# Designing a nanobody against the small subunit of nitrite reductase

The target is the small subunit of nitrite reductase [NAD(P)H] from Gammaproteobacteria: MNSKVHLDNMNSAGWQDVCATDDVMPGTGVAARIQGIQVALFHTEDGFFAIANHDPFSDANVLSRGILGDISGKLVVASPVYKQHFCLHTGICLEDMTVALPTWPVTVRDGRVLVSHQARLV

The starting nanobody, numbered sequentially along its chain, is: QVQLQESGGGLVQAGGSLRLSCAASEHISSFFVLGWFRQAPGKEREFVAAILVAYGITYYADSVKGRFTISRDNAKRTQYLQMSSLKPEDTAVYYCAATTKGAHLTRPGSFDYWGQGTQVTVSS

Predicted structure:
């Protein structure tokens, strides 16, 4: 199966082909639209992570411009506005655990970054 | 368009129990947060309970902890609020709510979808 047919099969199985792995510099993020929702996609040394781009503290779509970091072993992004930290695995705010963001599964196939159409399920 | 409909309200004596249901027009896995709020006459709508759907993590207002349990049926379009040890102070219209976005889970303004409400009246 060639790469185009394989990627088309992944899209029909609920995955969106967003970009090439090289389109996102390590340590940075970009905004993408997944089924009408703006999502921040980050390239980390542990792979790619996707979280809602909307920051509920500032009410703005800014998290793709946030600073990646590690706090007590948790991979986080800090909002560029008020600096709250969101865990990239869970979406939960470290400073206020009653604030949370959805996350999306991400996988890499054939040099392409694929993001699930649906936010992470239990 | 998402629609939510509560049921199960009614009149109950203090110390009694009720189970509220919230039927959604969408599968509940489509939502990031499901919640319950209530509003008594002359008061603002207040947080009761919420669940982060993906993780099953639950949150409760201090006034209901240990007495109320939020749950959902992953195979159905329904969430539940089991209320036990009811007090007259629990008398209110109860609303189910949902959002697909990041949320302040205890704030009504974070929720995009609301039911019409169901009356719960607890007599002494």

Every structure and outcome here is a computed prediction, not a laboratory measurement.

## F32→Y

If the F32→Y variant were built, would it outbind the template, our best design so far? Probably not; it is predicted to fall far short. In the binder's CDR1, F32 rests against target A100, L101 and P102. Tyrosine adds only a hydroxyl, yet no reliable binding pose emerges, which suggests little room for a polar tip on this ring.

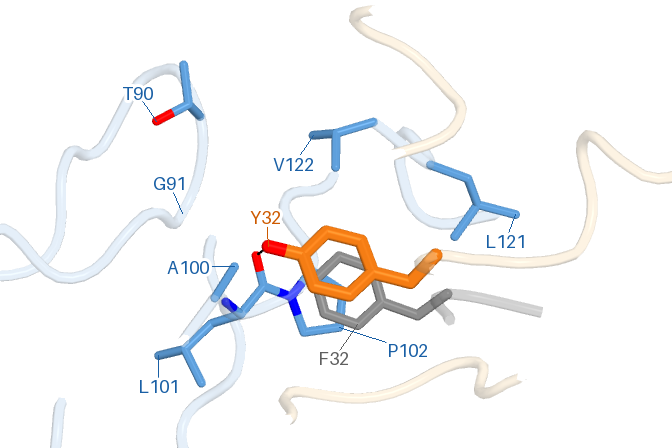
F32→Y near target A100, L101 and P102, with the old side chain gray, the new one orange and target residues blue. In every panel, a dashed line is a polar contact in that particular model; some don't hold up in repeat predictions, and the text doesn't count them.

## V53→G

Is the binder worse after V53→G? No, it is predicted to bind better. In CDR2, V53 only grazes target V122, while glycine grazes both L121 and V122. The binder's framework residue R72 gains contact with V122, and its A54 loses L121. Removing the branched side chain may let the loop settle differently. This variant becomes the template.

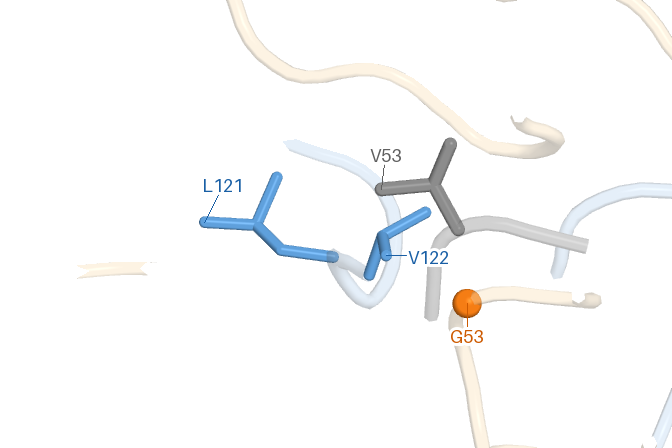
V53→G beside target L121 and V122.

## T106→F

True or false: with T106→F, the binder no longer matches the template. True; predicted binding is far weaker. The small CDR3 threonine lies against target T98, whereas phenylalanine leaves the binder without a dependable pose. The ring may be too bulky here.

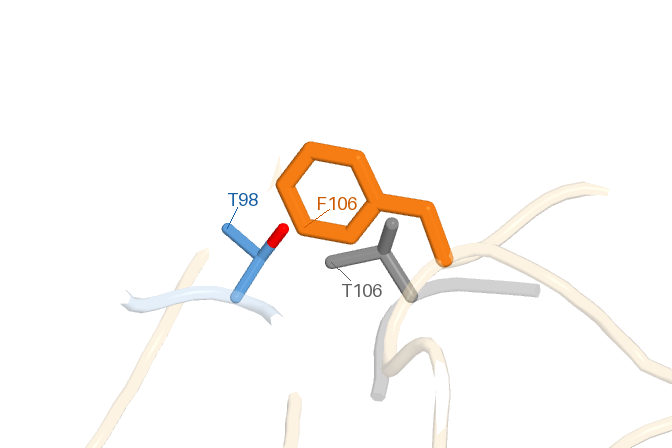
T106→F beside target T98.

## Y59→W

Does Y59→W make the binder less sticky? Yes, less sticky in the prediction. In CDR2, Y59 touches target M97 and hydrogen-bonds to its backbone. Tryptophan keeps both interactions and reaches target I92. Elsewhere, binder Y55 gains target R120, but binder L52 loses target A100. The larger ring may displace a useful neighbour.

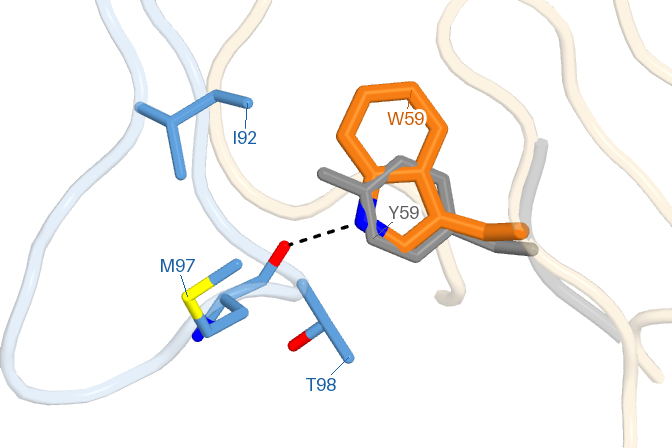
Y59→W near target I92, M97 and T98.

## S30→D, L34→F, L52→Y and G102→E

How do S30→D, L34→F, L52→Y and G102→E together alter recognition of the target? Predicted recognition worsens greatly. In the template, CDR1 residues S30 and L34 meet target L121 and V122 respectively, L52 in CDR2 meets I92 and A100, and G102 in CDR3 skims A100 through P102. The variant finds no convincing pose. Added charge and bulk could both suit these nonpolar partners poorly, but no single substitution can be blamed.

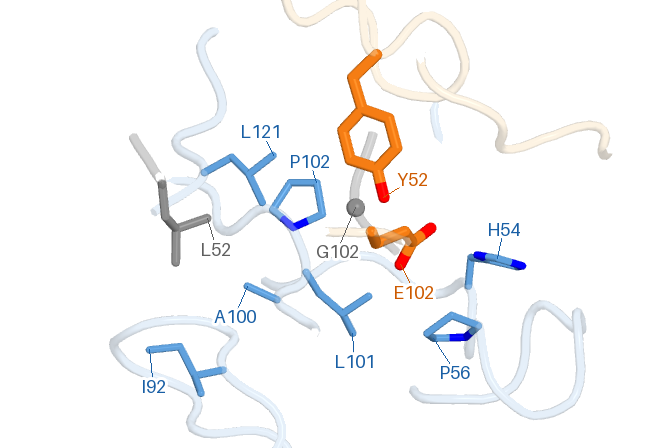
G102→E and L52→Y near target I92, A100, L101 and P102.

## F32→L

Would an F32→L variant beat the template? Probably not; it is expected to bind far less well. Leucine is still hydrophobic, but replacing the ring that covers target A100, L101 and P102 leaves the pose uncertain. Greasiness alone seems insufficient.

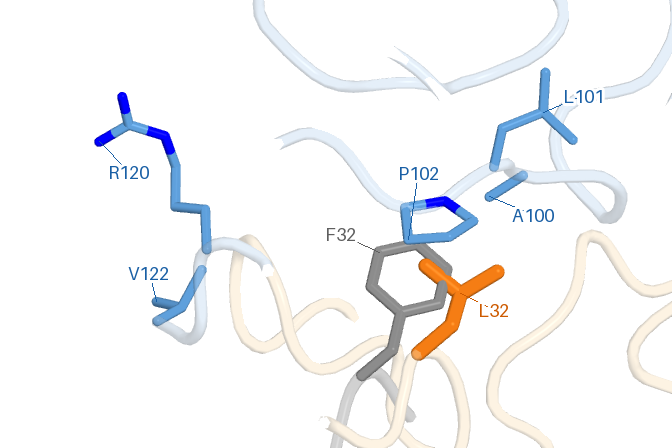
F32→L near target A100, L101 and P102.

## F32→Y with G53 in place

Does F32→Y give a worse binder now that the template carries G53? Yes, far worse by prediction. F32 still rests on target A100, L101 and P102, and tyrosine again yields no reliable pose. The change in CDR2 evidently does not make the hydroxyl acceptable.

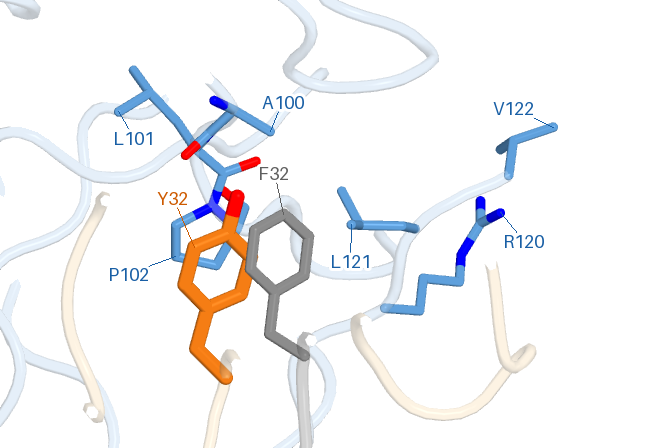
F32→Y near target A100, L101, P102 and V122.

## Y59→D

True or false: Y59→D weakens binding. True, according to the prediction. Aspartate gives up both the contact with target M97 and the hydrogen bond to its backbone, and only brushes T98. With tryptophan also falling short, tyrosine appears to offer the reach and hydrogen-bond donor this site needs without excess width.

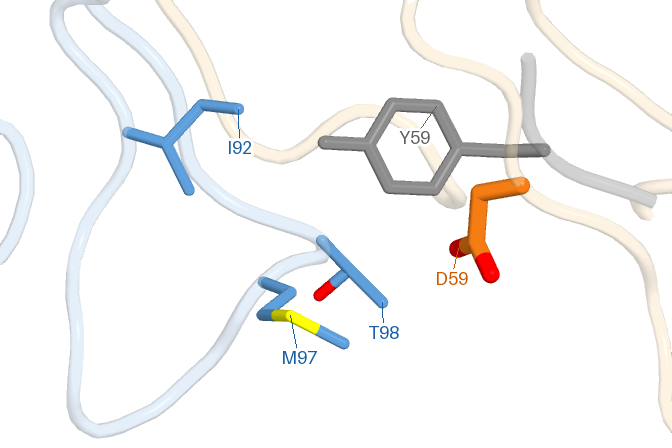
Y59→D near target M97 and T98.

## F32→V

With F32→V, does the binder lose stickiness? Yes, it is predicted to lose a great deal. Short, branched valine replaces the ring on target A100, L101 and P102, and no trustworthy pose remains. Taken together, tyrosine, leucine and valine suggest that this patch needs a flat, wholly nonpolar ring.

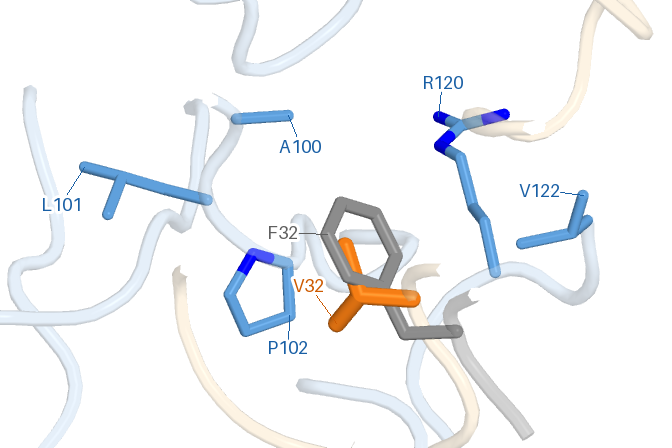
F32→V near target A100, L101 and P102.

## L52→P

What does L52→P do to recognition? It worsens in the model. Binder L52 nestles against target I92 and A100, while proline loses I92 and only just reaches A100. Proline also constrains the backbone, but the lost hydrophobic contact is a plausible cause by itself.

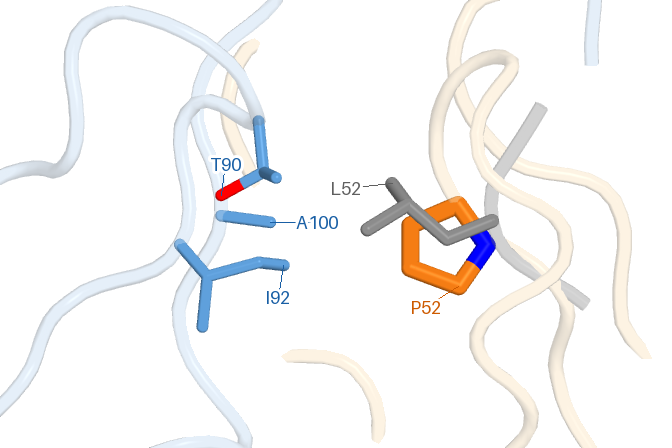
L52→P near target T90, I92 and A100.

## L52→N

Would an L52→N variant outdo the template? Probably not; the prediction puts it far behind. Asparagine is close to leucine in size but polar, and firm contact with target I92 and A100 gives way to glancing touches on those residues and V122. Both asparagine and proline point to a need for a nonpolar side chain with enough reach.

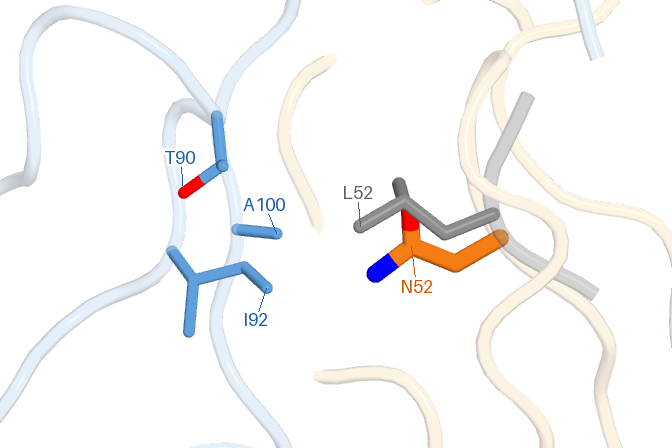
L52→N near target T90, I92 and A100.

## G102→W

Is the binder poorer after G102→W? Yes, it is predicted to be far poorer. Binder G102 only skims target A100, L101 and P102, yet tryptophan leaves no credible pose. A light contact need not mean spare room: glycine may allow a close approach or a particular CDR3 bend.

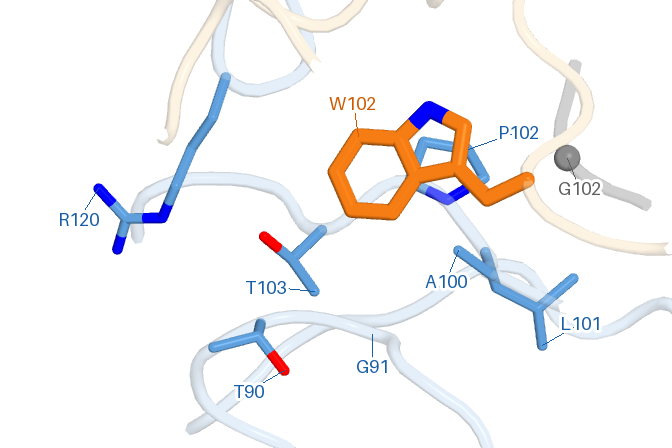
G102→W near target A100, L101 and P102, with the variant laid onto the earlier design's pose.

## F31→Y, L34→K, A103→L and L105→Q

True or false: with F31→Y, L34→K, A103→L and L105→Q, the binder falls behind the template. True; it is predicted to bind less well, and in a different pose.

In CDR1, F31 has a backbone-to-backbone hydrogen bond with target V122, whereas Y31 meets target H54. Binder L34 touches V122, but K34 has no lasting partner. In CDR3, A103's backbone bond to target A100 gives way to contact between L103 and target L121. Binder Q105, like L105, touches target T98 and bonds to its backbone. The lost backbone pairing may matter, though these substitutions cannot be separated.

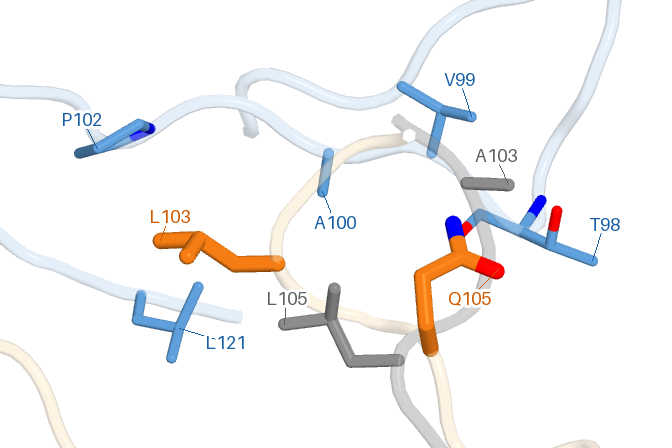
A103→L and L105→Q near target T98, A100 and L121, with the old binder laid onto the new pose.

## Y55→H

Does Y55→H leave the binder less sticky? No, it is predicted to be stickier. In CDR2, Y55 touches target H89 and T90 and hydrogen-bonds to the H89 backbone. Histidine keeps only the T90 contact. The smaller ring may fit more comfortably, but the contacts do not explain the gain. This variant becomes the template.

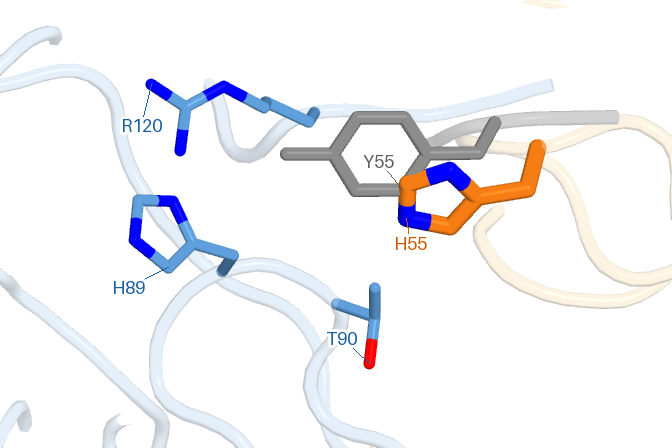
Y55→H near target H89, T90 and R120.

## H104→F

How does H104→F alter recognition? Predicted recognition is about the same. In the template's CDR3, H104 touches target V99, and phenylalanine adds P56 and F57. A nonpolar ring looks suited to these neighbours, yet the extra contact brings no clear benefit, so the template keeps histidine.

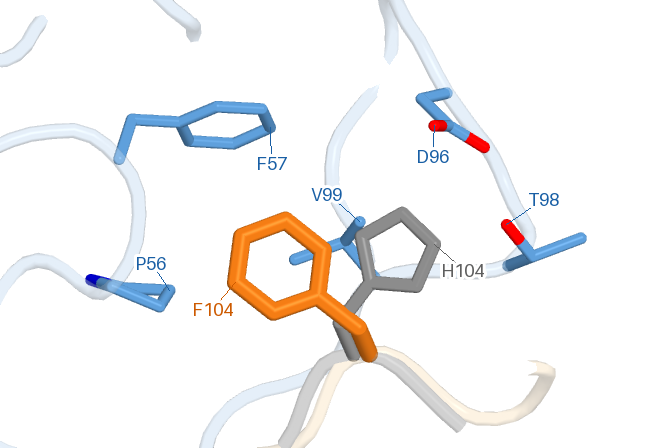
H104→F near target P56, F57 and V99.

## I28→T, V33→A, A54→V and H104→F

Would a variant combining I28→T, V33→A, A54→V and H104→F beat the template? Most likely, yes; it is predicted to bind far better.

In CDR1, T28 loses I28's faint touch on target V122, and position 33 has no steady partner before or after. In CDR2, A54 meets target R120, while V54 also covers L121 and V122. Binder F104 again adds target P56 and F57. Elsewhere, binder S30 gains target V122 and binder A103 gains target P56.

Since H104→F alone changes little, the gain seems to need at least one of the other substitutions. Valine's broader hydrophobic contact is a candidate, but no variant isolates it. All four are carried forward.

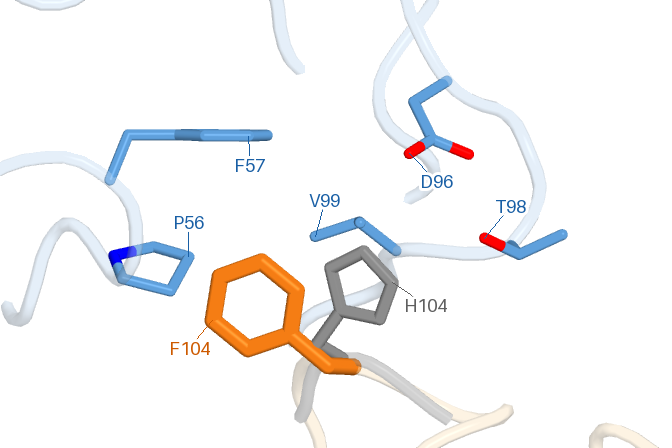
H104→F near target P56, F57 and V99.

## What this target wants from a binder

The best design carries I28→T, V33→A, V53→G, A54→V, Y55→H and H104→F. It is predicted to bind far better than the starting nanobody, with a confidently modelled interface.

Its sequence is: QVQLQESGGGLVQAGGSLRLSCAASEHTSSFFALGWFRQAPGKEREFVAAILGVHGITYYADSVKGRFTISRDNAKRTQYLQMSSLKPEDTAVYYCAATTKGAFLTRPGSFDYWGQGTQVTVSS

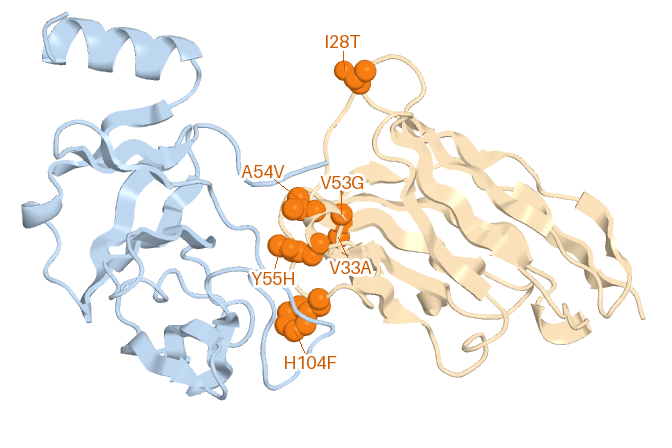
The final complex, with the target pale blue, the binder pale orange and side chains that differ from the start as orange spheres.

The predictions favor a largely hydrophobic fit to the target's loops. The binder needs phenylalanine at 32 against target A100, L101 and P102, leucine at 52 against I92 and A100, and tyrosine at 59 against M97 and T98. Backbone hydrogen bonds join binder F31, A103 and L105 to target V122, A100 and T98 respectively.

Compact residues are favored at binder positions 53, 102 and 106: glycine, glycine and threonine. Histidine is preferred to tyrosine at 55, and in the best design it bonds to the target's T90 backbone. Binder V54 against target R120 through V122, and F104 against P56, F57 and V99, are supported as part of a combination.

The predictions argue against tyrosine or aliphatic residues at binder position 32, asparagine or proline at 52, tryptophan or aspartate at 59, and large rings at 102 or 106. Added contacts alone do not reliably improve predicted binding to this target.